# A nanobody against a Rhodococcus rhodanese-like protein

The surface that this nanobody covers on its target, a rhodanese-like domain-containing protein from Rhodococcus, is assembled from distant parts of the chain. It includes an extended N-terminal segment, the acidic end of a helix, neighbouring loops and a tryptophan near the C-terminus.

Target sequence: MVELNSGSSVAPEVAHQVVSDGGMLIDVRRVATREEAGVINGAISVLKPDVTIRFGSGGDLEHAARDRPIVVFCTSEGGSGPVVEQLAAMGFTPVVHVSGGYPAWRGAGLDPLPESATGSWS

Starting binder: QVQLVESGGGLVQAGGSLRLSCAASGSLSGFSRMGWYRQAPGKERELVAAIYILAGITYYADSVKGRFTISRDNAKNTVYLQMNSLKPEDTAVYYCAARDRRSGELYWGQGTQVTVSS

The two are predicted to dock like this:
Amino acid sequence: MVELNSGSSVAPEVAHQVVSDGGMLIDVRRVATREEAGVINGAISVLKPDVTIRFGSGGDLEHAARDRPIVVFCTSEGGSGPVVEQLAAMGFTPVVHVSGGYPAWRGAGLDPLPESATGSWS
Amino acid sequence: QVQLVESGGGLVQAGGSLRLSCAASGSLSGFSRMGWYRQAPGKERELVAAIYILAGITYYADSVKGRFTISRDNAKNTVYLQMNSLKPEDTAVYYCAARDRRSGELYWGQGTQVTVSS
Repeated sequence: MVELNSGSSVAPEVAHQVVSDGGMLIDVRRVATREEAGVINGAISVLKPDVTIRFGSGGDLEHAARDRPIVVFCTSEGGSGPVVEQLAAMGFTPVVHVSGGYPAWRGAGLDPLPESATGSWS
Repeated sequence: QVQLVESGGGLVQAGGSLRLSCAASGSLSGFSRMGWYRQAPGKERELVAAIYILAGITYYADSVKGRFTISRDNAKNTVYLQMNSLKPEDTAVYYCAARDRRSGELYWGQGTQVTVSS
């Protein structure tokens, strides 16, 4: 029914289902933004300048499976799009981002992510 | 222990079709995701198509979009890959894989050969 296209944006409900089934959720908003607007429990915070460092050789996210779905969000798609492209270039697939960003996720009235959403795919 | 058994591979001319099956030893509901990977000689294994079992959400690699369709039959504990408009570039060993819902452990089948002749 719903098809994930790597590089594209997806509705918050789709993103929630992907993460609930074991995908990784990445918050690339600035610290001040997260403090003011709130966070999504279960998301990993990665500042945009740090994406290559965190996921690259020697980074703490280096060992994330390249086939583990990654959902990126910022305040908007304009903020998350470049990160999606960076992760795809590093060999991750699929990589998508949230249509309408954090405000759309929050406005969708989604259930909290399950504890299993933070499980290892290693 | 989960067992995955692939079938349906073979030799086919370019433009032809094949349907792969992956029968699981237990209920599909125990998995978060099932899918198909392929490995051509001298290349890394790559994800071709996947289905997220609860939501029925699908994923396809760009190289197969519009040509391949993943589906499932929960009653038979089986996932299918319908491969249409096959190209010589699709030649590979195709592996079924499933991720355990609780542990995230990835289980693999033994693989089935697909050969597309020009």

All structures and shifts in binding described here are computed, not measured. Numbering runs sequentially along each chain, without an antibody scheme, and residues belong to the binder unless marked as the target's. Each variant is compared with its parent, the best design up to that point.

## R99->K/R101->S

Carrying R99->K/R101->S, the binder is predicted to interact far more weakly than the parent, which is retained. In the parent's CDR3, R99 forms a salt bridge with target D67 and lies against target W121, while R101 pairs with target D21. The variant cannot be placed reliably. Lysine lacks arginine's flat guanidinium and serine lacks its charge, so either change could be responsible.

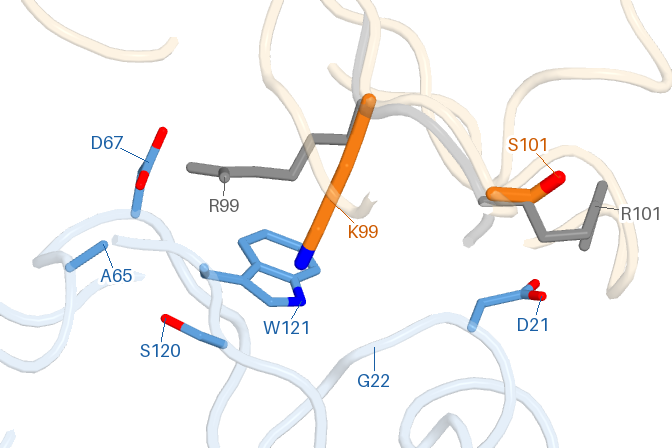
R99->K/R101->S is laid onto the parent's pose, with old side chains in gray, new ones in orange and target residues, including D21, D67 and W121, in blue. In every panel, a dashed line is a polar contact in that particular model; the text counts only contacts that most of the models share.

## A55->S

Grafting A55->S onto the parent improves its predicted grip, and the change is kept. This CDR2 residue still rests against target Q17, but now hydrogen-bonds to target D21 through both backbone and side chain. A small hydroxyl suits the nearby carboxylate, apparently outweighing a lost contact between Y52 and target L4.

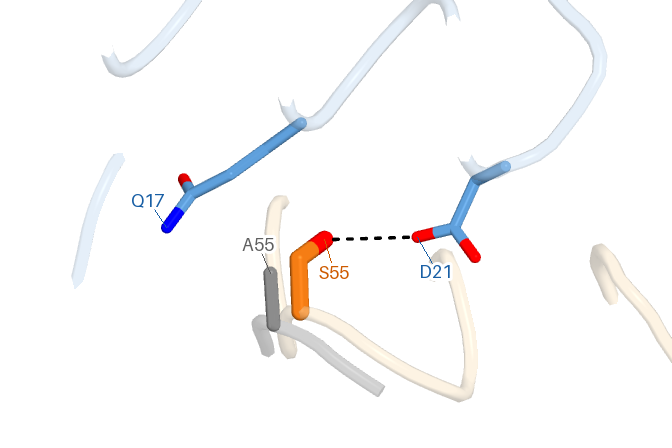
A55->S is shown with target Q17 and D21.

## R33->Y/T58->V

When R33->Y/T58->V is introduced, predicted binding improves, and this variant becomes the parent. In CDR1, tyrosine trades arginine's salt bridge to target D67 for a hydrogen bond, and touches target P69 instead of target W121. In CDR2, valine preserves the backbone pairing with target V2 and L4, losing a side-chain hydrogen bond but gaining contact with target M1 and E3.

Nearby, S32 meets target W121, and the I53 and L54 backbones bond to target D21. Better packing may explain the gain, although neither change can be credited alone.

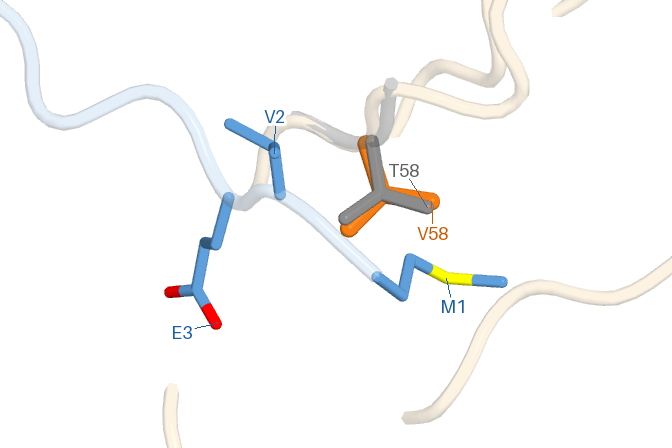
T58->V is shown with target M1, V2 and E3.

## L54->H

With L54->H, the modelled interaction is weaker than the parent's, so leucine stays. Either residue at this CDR2 position touches target D21 and bonds to it through the backbone. The variant even adds hydrogen bonds from S32 and R101 to the target backbone, so the contacts do not explain the decline.

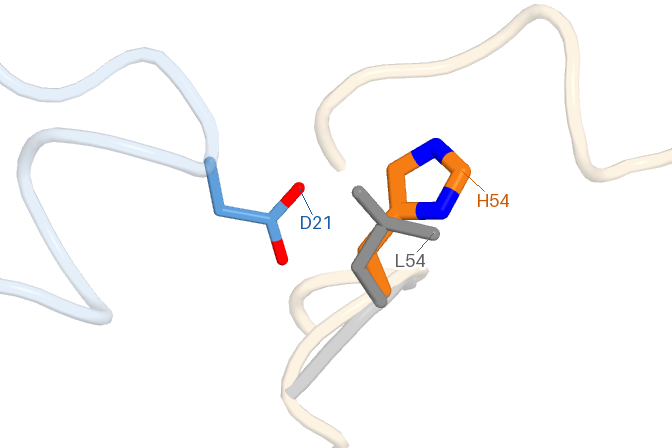
L54->H is shown beside target D21.

## V58->Y/D100->V

Grafting V58->Y/D100->V onto the parent greatly loosens its predicted grip, and both changes are dropped. Tyrosine keeps the backbone pairing and adds packing against target V2. In CDR3, D100 only grazes target W121, and valine finds no lasting partner. Y33 also loses target P69. The cost may lie in bulk at position 58 or in an altered CDR3 shape.

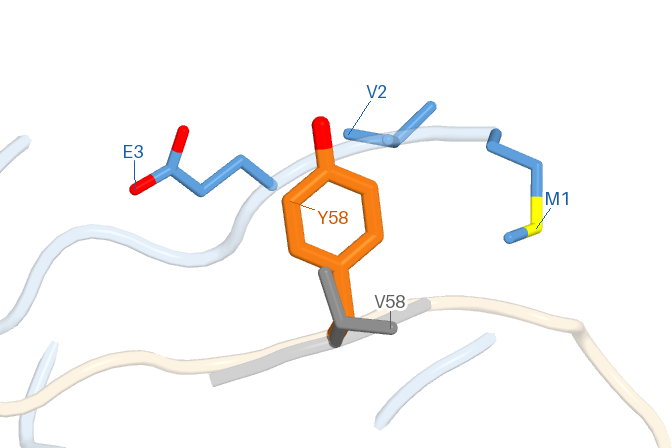
V58->Y is shown with target M1, V2 and E3.

## Y59->D

When Y59->D is introduced, computed binding declines steeply, and the parent stands. Y59 in CDR2 hydrogen-bonds to target T93 and rests on target P94, whereas the variant has no dependable binding geometry. A short, charged aspartate is probably a poor substitute for a ring lying against proline.

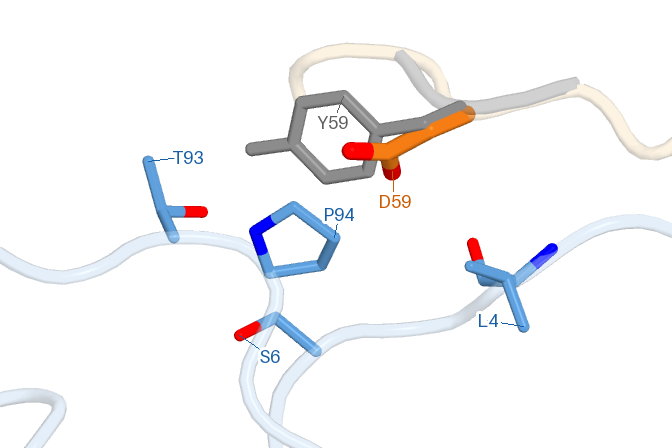
Y59->D is shown with target L4, S6, T93 and P94.

## L106->R

Carrying L106->R, the binder forms a far stronger predicted interaction and becomes the new parent. Leucine at this CDR3 position scarcely reaches target D67, but arginine forms a salt bridge with it. Y33 gives up its hydrogen bond to that aspartate and settles against target G22 and W121, while S32 meets target D21. The long cation plausibly satisfies the carboxylate and frees the tyrosine for packing.

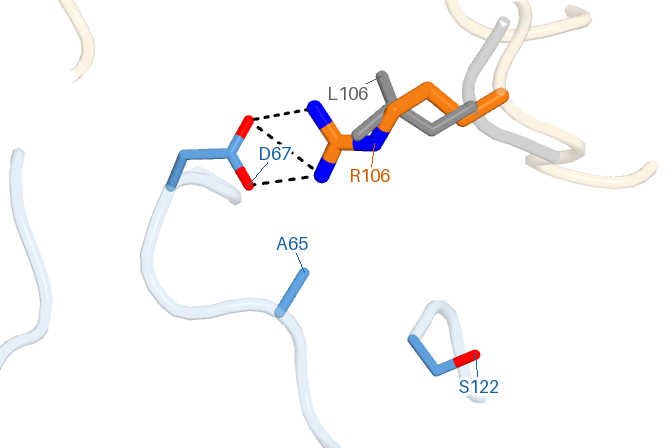
L106->R is shown with target A65, D67 and S122.

## R102->K

Grafting R102->K onto the parent leaves its predicted grip essentially unchanged, and arginine is retained. Both side chains merely brush target S116, consistent with a peripheral CDR3 position where one cation serves about as well as the other.

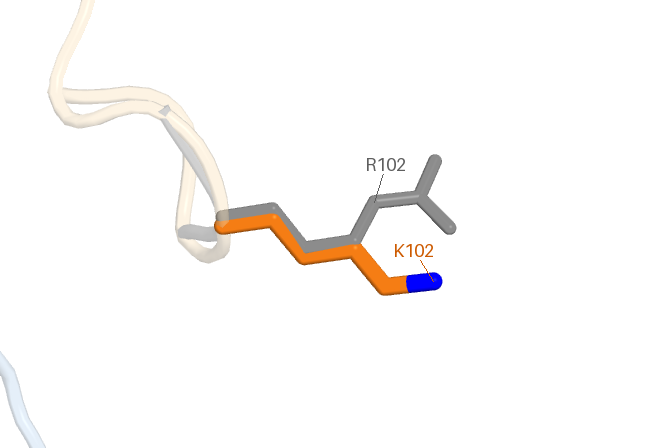
R102->K is shown with no target residue near enough to draw.

## Y33->M/Y59->F

When Y33->M/Y59->F is introduced, predicted binding declines, and neither change is kept. Methionine loses the tyrosine's packing against target G22, P69 and W121, making only glancing contacts. Phenylalanine keeps target P94 but has no hydroxyl for target T93. S32 and Y52 also lose packing, and the penalty cannot be apportioned between the changes.

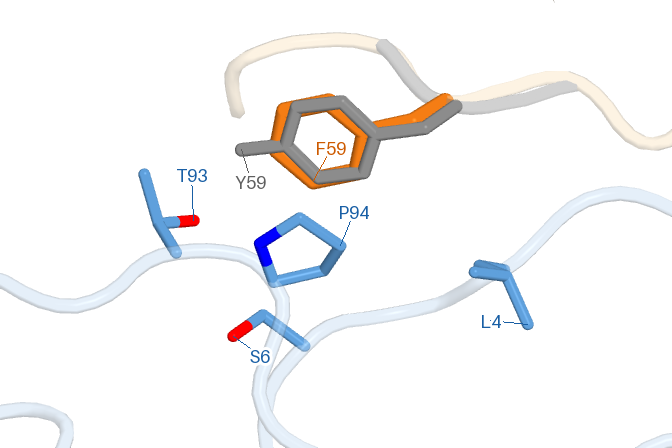
Y59->F is shown with target L4, S6, T93 and P94.

## Y59->I

With Y59->I, the computed interaction is far weaker than the parent's, and tyrosine remains. Isoleucine contacts target L4 and P94 but cannot hydrogen-bond to target T93. Further away, Y33 leaves target G22 and P69 to bond with target D67, and S32 loses target D21. Hydrophobic contact alone seems insufficient to seat the binder as before.

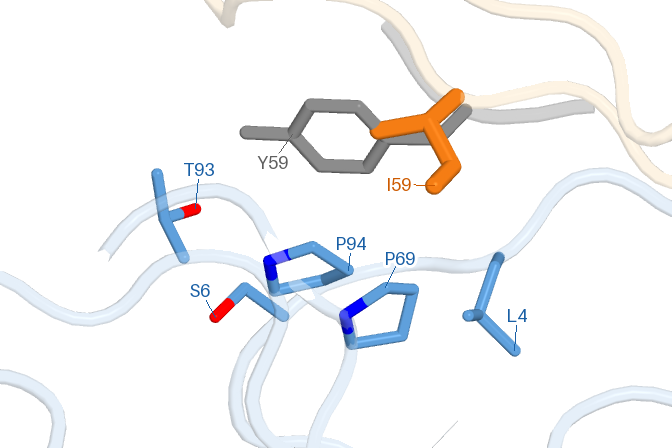
Y59->I is shown with target L4, P69, T93 and P94.

## G104->F

Placing G104->F in the parent greatly loosens its modelled grip, so glycine stays. This CDR3 glycine lies just within reach of target W121. Phenylalanine presses against target G22 and W121, but Y33 loses target G22, and S32 loses target D21 and W121. The new ring appears to compete for surface that CDR1 already covers.

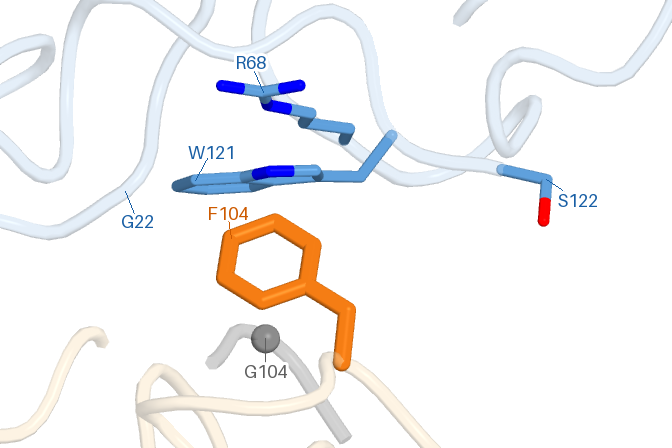
G104->F is shown with target G22, R68, W121 and S122.

## Y52->F

When Y52->F is introduced, predicted binding falls sharply, and the change is discarded. In the current parent, this CDR2 ring lies against target L4, D21 and P69. Phenylalanine keeps these and adds target V18, yet S55 loses its hydrogen bonds to target D21, as does R101 to the backbone of target S20. The tyrosine hydroxyl may help organise this polar network indirectly.

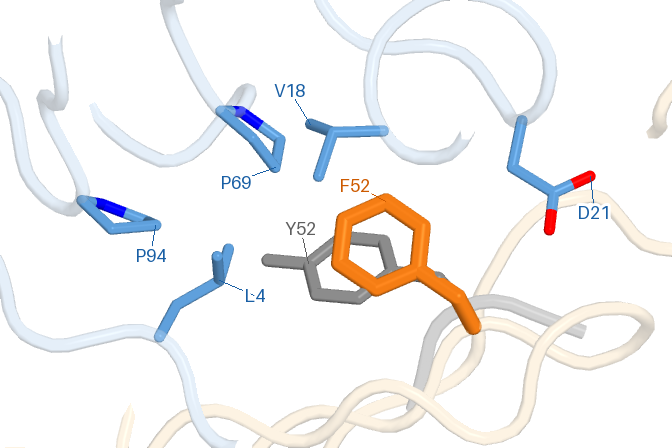
Y52->F is shown with target L4, V18, D21 and P69.

## G56->L

Carrying G56->L, the binder is expected to interact far more weakly, and the parent is retained. Both residues only skim target M1 and V2 from CDR2, but S32, Y33 and R101 each lose contact elsewhere. Glycine may permit a backbone turn that positions the rest of the interface.

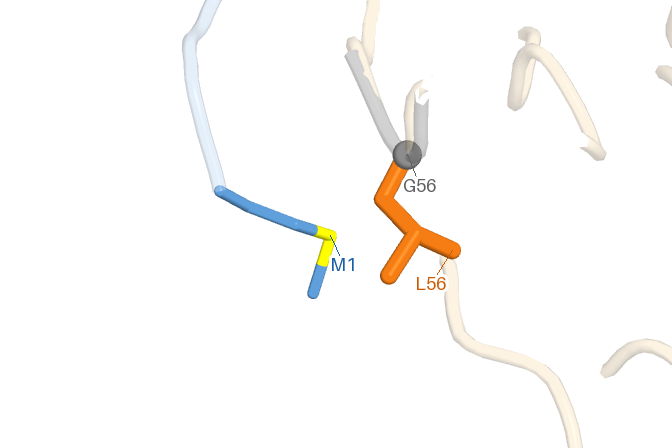
G56->L is shown beside target M1.

## V58->W/R106->N

Grafting V58->W/R106->N onto the parent severely weakens its predicted grip, and both changes are dropped. No trustworthy arrangement of the complex emerges. Neutral asparagine cannot replace the salt bridge to target D67, and tryptophan may crowd the backbone pairing with target V2 and L4. Either effect could contribute.

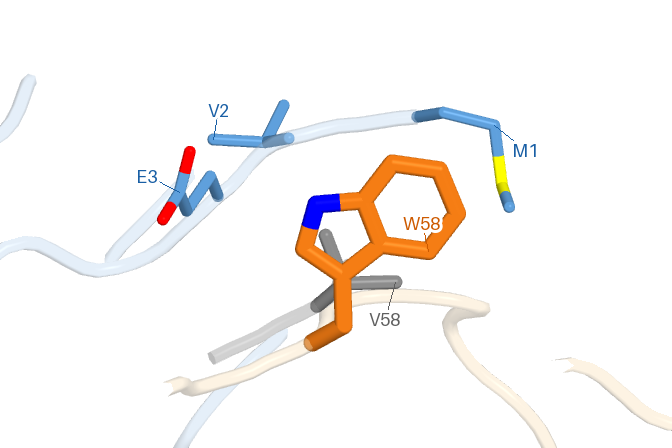
V58->W is shown with target M1, V2 and E3.

## Y59->K

When Y59->K is introduced, computed binding drops far below that of the parent, which stands. The variant's position on the target is uncertain. A flexible cation presumably cannot reproduce the way tyrosine covers target P94 while reaching target T93.

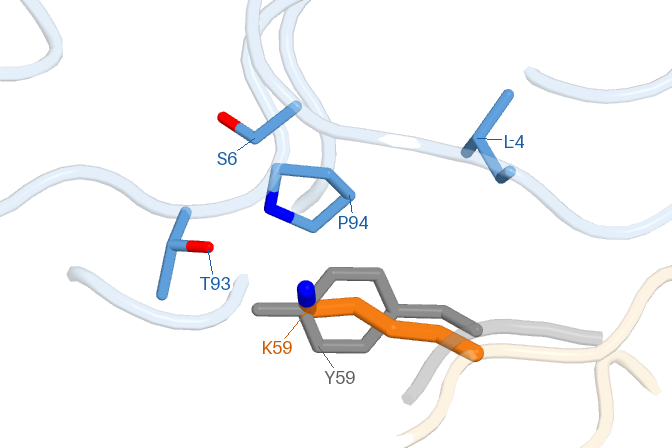
Y59->K is shown with target L4, S6, T93 and P94.

## Y52->G/Y59->R

With Y52->G/Y59->R, the predicted interaction is far weaker, and both tyrosines stay. Glycine abandons target L4 and P69 and hardly reaches target D21. Arginine contacts target P69 and P94, bonding to the backbone of target D67 instead of to target T93, and CDR1 contacts shift too. These gains probably cannot offset the missing rings.

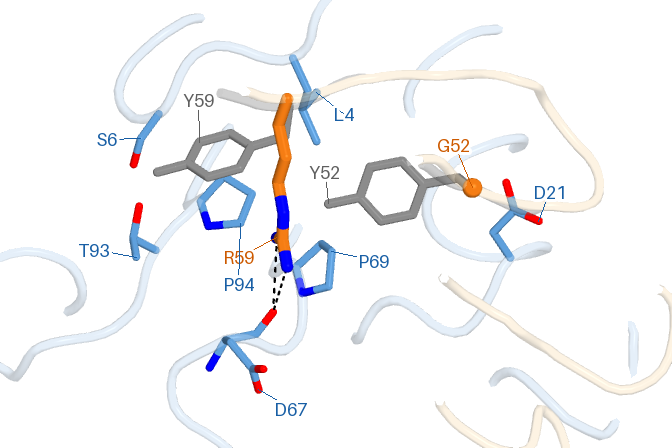
Y52->G/Y59->R is shown with target L4, D21, D67, P69, T93 and P94.

## G56->W

Grafting G56->W onto the parent loosens its predicted grip, and glycine is kept. Contact with target M1 and V2 remains marginal and does not explain the loss. Tryptophan costs less than leucine did, which suggests that glycine's backbone freedom matters more than the size of its replacement.

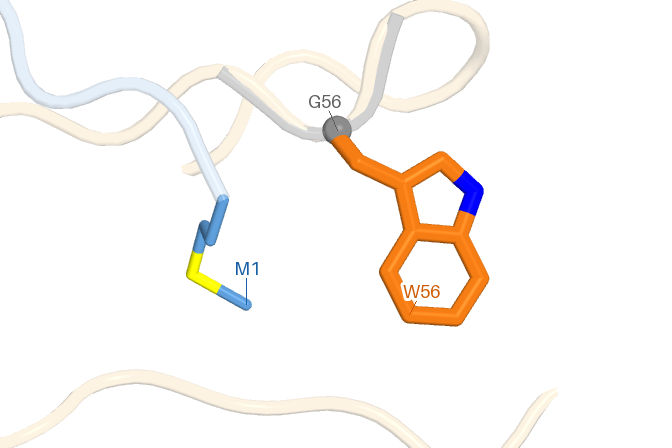
G56->W is shown beside target M1.

## The design carrying R33->Y/A55->S/T58->V/L106->R

The best design combines these four changes. It is predicted to bind far better than the starting nanobody, and its interface is modelled with confidence.

Final binder: QVQLVESGGGLVQAGGSLRLSCAASGSLSGFSYMGWYRQAPGKERELVAAIYILSGIVYYADSVKGRFTISRDNAKNTVYLQMNSLKPEDTAVYYCAARDRRSGERYWGQGTQVTVSS

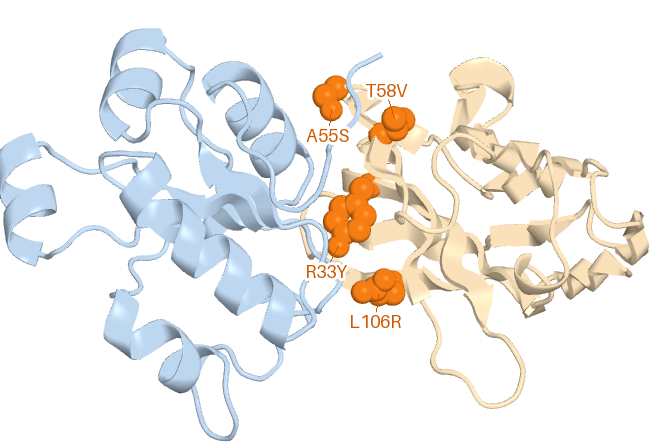
The whole final complex is shown with the target in pale blue, the binder in pale orange and side chains that differ from the start as orange spheres.

The predictions favor a binder that gives the target's aspartates cationic or hydrogen-bonding partners. Target D67 takes arginine at 106, supported by framework Y37, while target D21 takes arginine at 101 and a small hydroxyl at 55. Tyrosine is favored at 52, against target L4, D21 and P69, and at 59, where it spans target T93 and P94.

Tyrosine at 33 covers target G22, P69 and W121, with S32 and R99 also touching the tryptophan. A compact valine at 58 accompanies backbone pairing with the target's N-terminal segment. The evidence for positions 33, 58, 99 and 101 comes only from paired changes.

The predictions argue against putting charged or aliphatic residues at 59, removing the hydroxyl at 52, placing histidine at 54, or replacing the glycines at 56 and 104 with bulky side chains. On this surface, they favor new contacts that leave the polar network around target D21 and the packing of CDR1 intact.